# Mutations in a helical minibinder against a hemerythrin-domain protein

The target was the hemerythrin HHE cation binding domain-containing protein from Brachymonas denitrificans, and the binder had 82 residues.

Target sequence: MSAASDSNAPFATPSLPHAGLLETHHALRTMLERLNQLAADIADTGLTPQVRKEAGALHAWFAQAPAQHHADEEAHVFSRLLACGDAEQIHLAKRLTADHGWLDVNWKQIAPSLLAARDNYQWFQPAELIAAVRLFTRMHEEHMELEETQAFPAAFAPPTAPEQ

Starting binder: QSELIRKIIMALLLMDALFKEKFIYYDKKREKLEEKLDDDDDDEELEEEEEEFEEEFEEFKKEYKQWKKKMRELLERMEEND

Computed backbone of the complex, before any changes:
């Protein structure tokens, strides 16, 4: 199967930017599951070599991938919502942009603890890390659901000619 | 009202993140001190540096604990008035 041929699929399927955004959402869900497991493992076993390695890997991924993804959404999705002239779509874009700020702040709450764990330092309380990671996960999931059910369809929908 | 509350909460969380960044600063400072002790663990000057580090770190932990208590109290008051 040729990837180039598949990129020309009918408009009724997700466009390449839309499909790429959904693929990143799938990756985010997987990485969030790993992050929750890491927080639980720290509480259960402490900073084993395996836990330390995972903390470094998750820190490296979350330090880069969500920010790049959010920039792509702002450039390719939210820009379309803001330009459409529909007050509800404009409000949605502003809400989702604000969500990106909240997700960044929540990541800043978590990131130092992952660096510390990687480096075999534990000044953080495991219960606080679990709670922070749980909130971070919920915020991402609610954010992605709103994007998938409302923003992406609105931004990538084909024009529909009136029928009747 | 609700928008002001959200901005205050975000600012408080950013301040907490800055405190956590300072924990990373102390982790790196400790790592450097451990490297020096590996090279010359009988150096009396290095032992004084270690004691000064631990005193500074304990003061920082007290400052963070006090700030967290104030932050928690403020957040609770805003929830009651929301």
């Amino acid at each position: 199967m040729s990837a180039a041929s598949d990129s020309n699929a009918p408009f009724a399927t997700p466009s390449l930017p839309h499909a790429g955004l959904l693929e990143t959402h799938h990756a985010l869900r997987t990485m969030l599951e790993r992050l929750n497991q890491l927080a639980a493992d720290i509480a259960d076993t402490g900073l084993t070599p395996q836990v330390r390695k995972e903390a470094g890997a998750l820190h490296a991924w979350f330090a880069q991938a969500p920010a790049q993804h959010h920039a792509d959404e702002e450039a390719h999705v939210f820009s379309r919502l803001l330009a459409c002239g529909d007050a509800e779509q404009i409000h949605l874009a502003k809400r989702l942009t604000a969500d990106h700020g909240w997700l960044d702040v929540n990541w800043k709450q978590i990131a130092p603890s992952l660096l510390a764990a990687r480096d075999n330092y534990q000044w953080f309380q495991p219960a606080e890390l679990i709670a922070a990671v749980r909130l971070f996960t919920r915020m991402h999931e609610e954010h992605m659901e709103l994007e998938e059910t409302q923003a992406f369809p609105a931004a990538f929908a084909p024009p529909t000619a009136p029928e009747q | 009202q609700s928008e002001l509350i959200r901005k205050i909460i975000m600012a408080l969380l950013l301040m907490d993140a800055l405190f956590k960044e300072k924990f990373i600063y102390y982790d790196k400072k400790r790592e450097k001190l451990e490297e020096k002790l590996d090279d010359d663990d009988d150096d009396e000057e290095l032992e004084e540096e270690e004691e000064e580090f631990e005193e500074e770190f304990e003061e920082f932990k007290k400052e963070y604990k006090q700030w967290k208590k104030k932050m928690r109290e403020l957040l609770e008051r805003m929830e009651e008035n929301d």

All structures and outcomes here were predicted from models of the two proteins together, and none was measured.

The binder's first helix lay along a largely nonpolar strip of the target. At one end, binder residues Arg6, Ile9, Met10, Leu13 and Leu14 covered target Trp102 and Val105. In the middle, binder Leu13, Asp16 and Lys20 met target Gln109. Farther along, binder Lys20, Phe23, Ile24 and Asp27 engaged a target patch formed by Pro112, Ala116 and the loop residues Tyr121 and Trp123. From the second helix, binder Lys68 made a salt bridge with target Glu128.

## D16H and D27E

With D16H and D27E, the design was far less likely to bind than the start, by the model. Binder Asp16 had rested against target Gln109, while Asp27 had touched target Tyr121 and hydrogen-bonded to Trp123. No reliable complex emerged, perhaps because both sites suited shorter side chains.

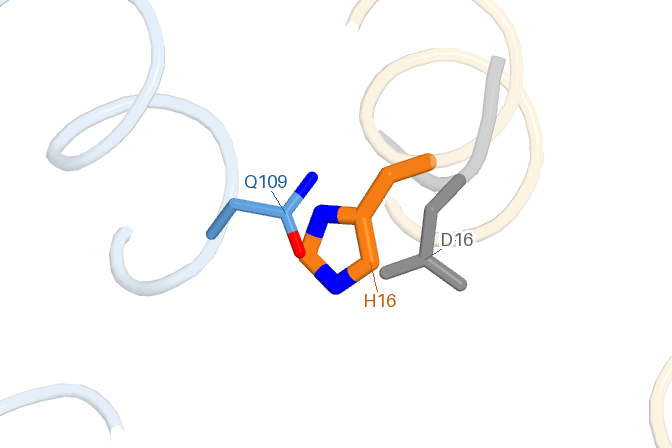
D16H overlaid on the earlier pose near target Gln109, with the old side chain gray, the new one orange and target residues blue. Dashes in these pictures mark polar contacts in a single prediction; the text goes by what most predictions agree on, which may be fewer bonds.

## F23Q and D27F

Combining F23Q and D27F made predicted binding much less likely than at the start, with no dependable placement. Both original residues had contacted target Trp123. Glutamine removed an aromatic surface and phenylalanine could not replace aspartate's hydrogen bond, so either could have been responsible.

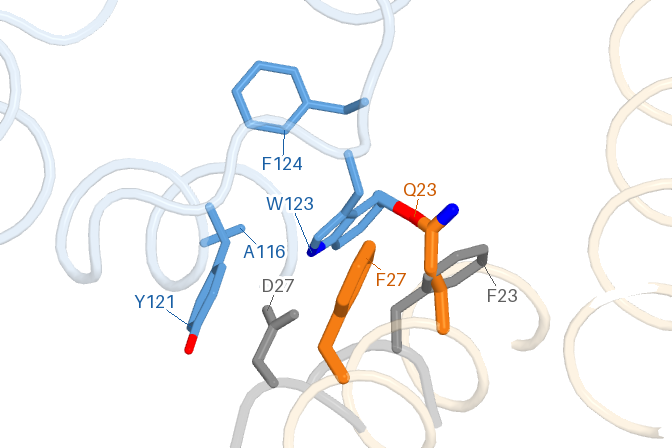
D27F and F23Q with target Ala116, Tyr121, Trp123 and Phe124.

## M10R and F23A

The model rated M10R with F23A far less likely to bind than the start and could not place it confidently. Binder Met10 had covered target Trp102 and Val105, a probably poor setting for a charge, and alanine removed the ring that had met target Trp123.

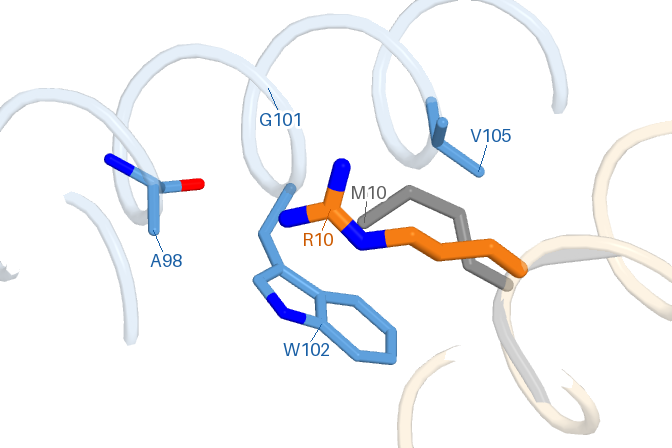
M10R on the earlier pose, with target Ala98, Gly101, Trp102 and Val105.

## F23Y and R30G

F23Y and R30G left the design much less likely to bind than the start, by the model, and its position uncertain. Binder Arg30 had only grazed target Tyr121, but glycine may have destabilized the helix. Tyrosine's hydroxyl may also have fitted poorly beside target Trp123.

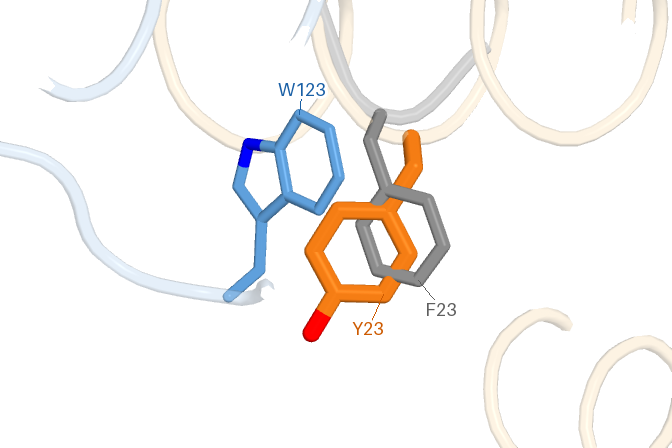
F23Y on the earlier pose, beside target Trp123.

## Y25E and E31D

The design carrying Y25E and E31D was more likely to bind than the start, by the model. Binder Glu31 had hardly reached target Tyr121, whereas Asp31 lay against it and formed a hydrogen bond. Binder position 25 made no lasting contact before or after. The shorter acid was thus the likelier cause, though it was never tested alone. Both mutations were carried forward in the best design so far.

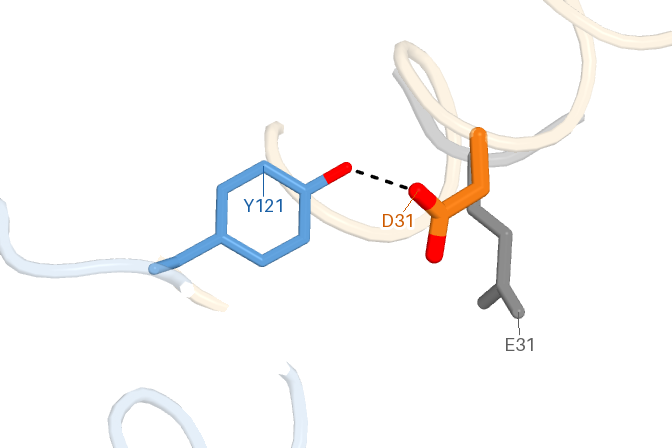
E31D beside target Tyr121.

## K20M and L75F

Adding K20M and L75F to the best design so far made modelled binding far less likely, without a reliable pose. Binder Lys20 had hydrogen-bonded to the backbone of target Gln109 while lying across Pro112 and Trp123. Methionine lacked the amine for that bond, a plausible cost. Binder Leu75 had no regular target contact.

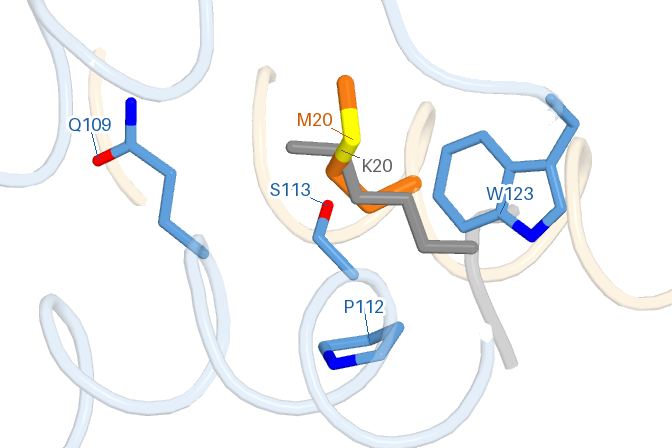
K20M with target Gln109, Pro112, Ser113 and Trp123.

## L13A and K68E

L13A with K68E was predicted to be much less likely to bind than the best design so far, and gave no convincing complex. Alanine removed most of the side chain that had met target Val105 and Gln109, while the charge reversal probably turned attraction to target Glu128 into repulsion.

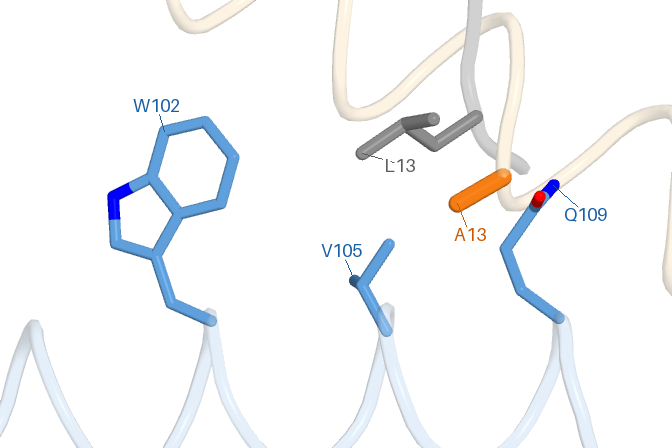
L13A on the earlier pose, with target Trp102, Val105 and Gln109.

## F23M and D27S

By the model, F23M and D27S made binding less likely than for the best design so far. Binder Met23 still met target Trp123 and Ser27 still touched target Tyr121, but Asp27's hydrogen bonds to both were gone. Contacts from binder Asp16, Ala17 and Ile24 to target Gln109, Lys108 and Ala116, respectively, also vanished, suggesting that the helix sat less snugly.

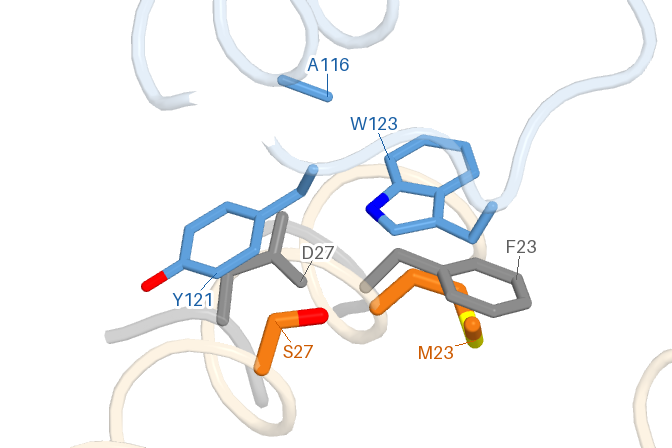
D27S and F23M with target Ala116, Tyr121 and Trp123.

## D27S and E55K

Pairing D27S with E55K made predicted binding far less likely than for the best design so far, leaving no trustworthy pose. Losing binder Asp27's hydrogen bonds to the target loop probably hurt. Binder Glu55 had no steady target partner, so the contacts did not explain why this pair fared worse than the previous one.

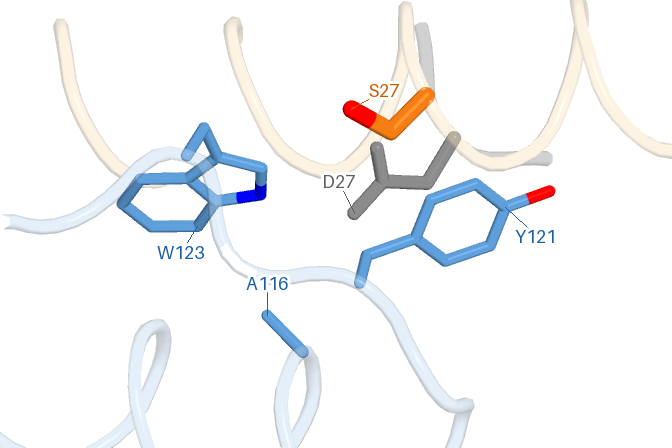
D27S on the earlier pose, with target Ala116, Tyr121 and Trp123.

## E21A and R30E

The model found E21A with R30E less likely to bind than the best design so far. Binder position 21 still brushed target Pro112, position 30 still leaned on target Tyr121, and binder Arg72 gained a salt bridge with target Glu128. These contacts did not account for the decline.

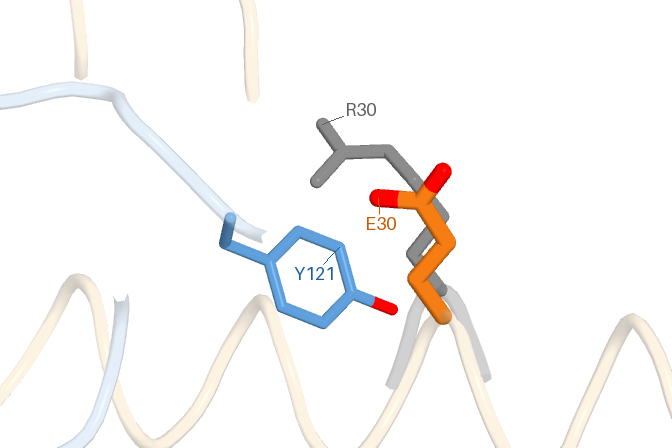
R30E beside target Tyr121.

## I24D and K68P

I24D and K68P made modelled binding much less likely than for the best design so far, and placement became uncertain. Binder Ile24 had nestled among target Pro112, Leu115, Ala116 and Trp123, where burying a charge was probably costly. Proline could not pair with target Glu128 and may have bent the binder's second helix.

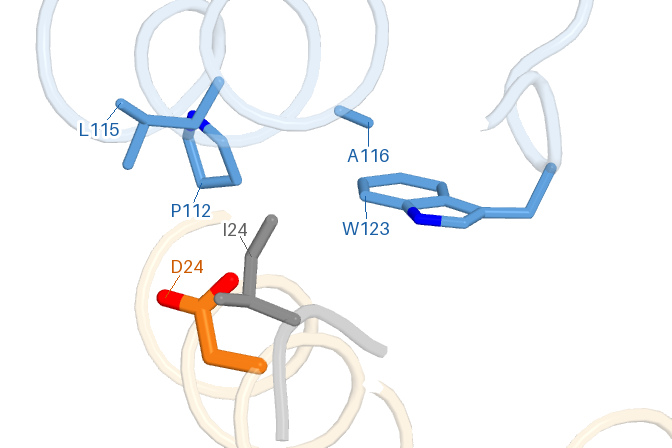
I24D on the earlier pose, with target Pro112, Leu115, Ala116 and Trp123.

## L13M and K20T

Against the best design so far, L13M with K20T was far less likely to bind, by the model, and lacked a credible pose. Threonine was probably too short to reproduce lysine's bond to the target Gln109 backbone. Methionine stayed nonpolar but may have fitted target Val105 differently.

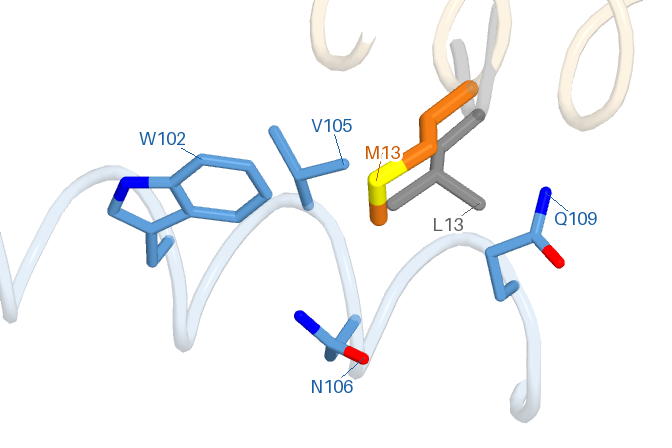
L13M on the earlier pose, with target Trp102, Val105, Asn106 and Gln109.

## M10R and F23A alongside Y25E and E31D

M10R and F23A, now applied to the best design so far, again made predicted binding much less likely, with no secure placement. The inherited mutations apparently could not offset disturbed packing at target Trp102, Val105 and Trp123.

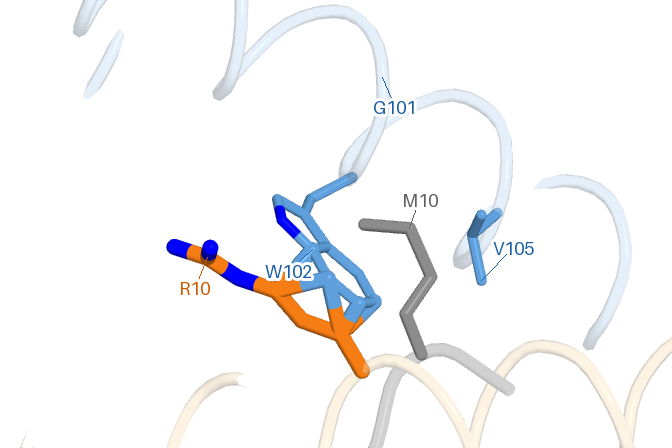
M10R with target Gly101, Trp102 and Val105.

## D16N and R30E

With D16N and R30E, modelled binding was far less likely than for the best design so far. Binder Asp16 had hydrogen-bonded to target Gln109, and Arg30 had rested on target Tyr121. This design lacked the defined pose of the earlier R30E design, which cast suspicion on D16N without isolating it.

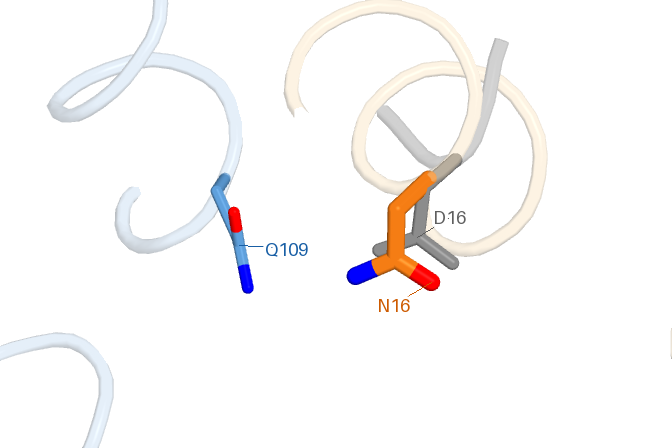
D16N beside target Gln109.

## R6Y and D27S

The model judged R6Y with D27S much less likely to bind than the best design so far and found no dependable arrangement. Binder Arg6 had lain against target Trp102, which a rigid ring might have crowded. Serine again removed the carboxylate facing the target loop.

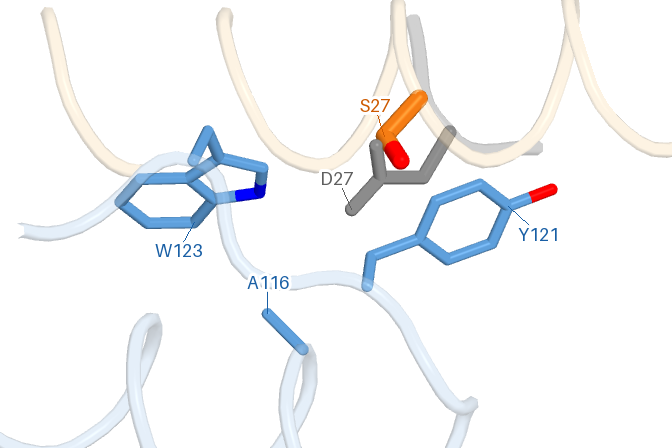
D27S on the earlier pose, near target Ala116, Tyr121 and Trp123.

## A17L and I24Y

A17L and I24Y left predicted binding far less likely than for the best design so far, with the pose unresolved. Binder Ala17 had sat against target Lys108, and Ile24 in the patch around target Pro112. Enlarging either side chain could have pushed the helix away.

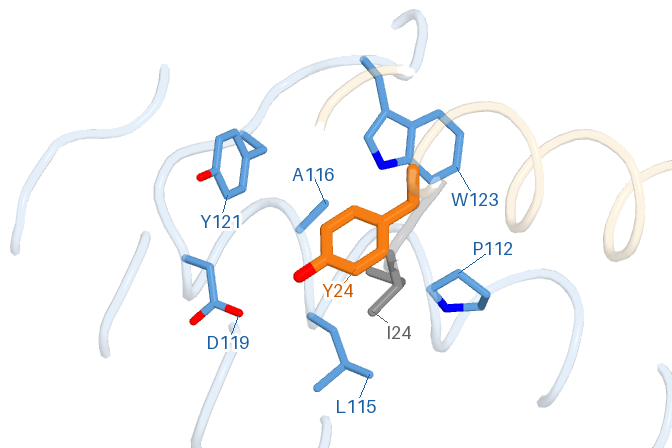
I24Y with target Pro112, Leu115, Ala116, Asp119, Tyr121 and Trp123.

## R6A and I24V

With R6A and I24V, the design was more likely to bind than the best design so far, by the model, and both mutations were kept. Binder Ala6 only skimmed target Trp102. Binder Val24 retained target Pro112 and Leu115 but gave up Ala116 and Trp123, and binder Asp16 lost its hydrogen bond to target Gln109. These losses did not explain the gain, though smaller side chains may have let the helix settle more comfortably.

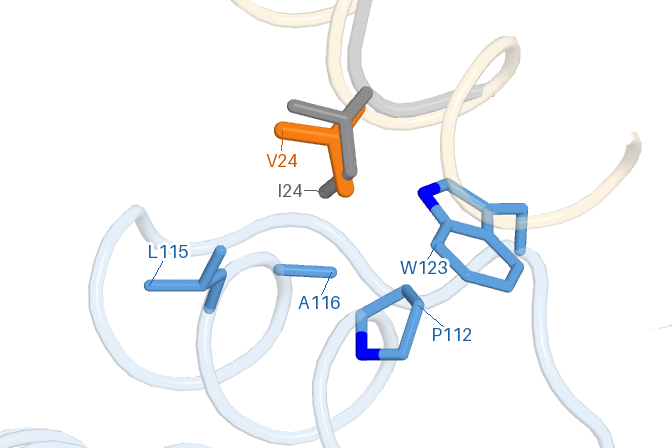
I24V with target Pro112, Leu115, Ala116 and Trp123.

## R6A, I24V, Y25E and E31D together

The best design overall carried these four mutations and was far more likely to bind than the start, by the model.

Final binder: QSELIAKIIMALLLMDALFKEKFVEYDKKRDKLEEKLDDDDDDEELEEEEEEFEEEFEEFKKEYKQWKKKMRELLERMEEND

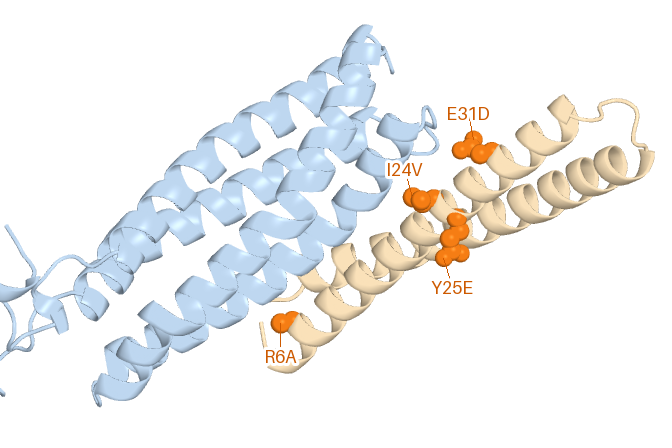
The final complex, with the target pale blue, the binder pale orange and the R6A, I24V, Y25E and E31D side chains as orange spheres.

The predictions favored a helix with nonpolar Ile9, Met10, Leu13 and Leu14 over target Trp102 and Val105, a small Ala17 against target Lys108, and aromatic Phe23 beside target Trp123. Binder position 24 suited a modest branched hydrophobe, valine in the best design, against target Pro112 and Leu115.

The favored polar residues were a long Lys20 reaching the target Gln109 backbone, and short acids at binder positions 27 and 31 hydrogen-bonding to the target's Tyr121 and Trp123 loop. Binder Arg30 rested on Tyr121, while positive Lys68 and Arg72 paired with target Glu128.

Because mutations came in pairs, individual warnings remained inferences. The predictions disfavored designs that put charge at binder positions 10 or 24, added bulk at 17 and 24, introduced glycine or proline into the helices, or replaced Leu13, Asp16, Lys20, Phe23, Asp27, Arg30 or Lys68.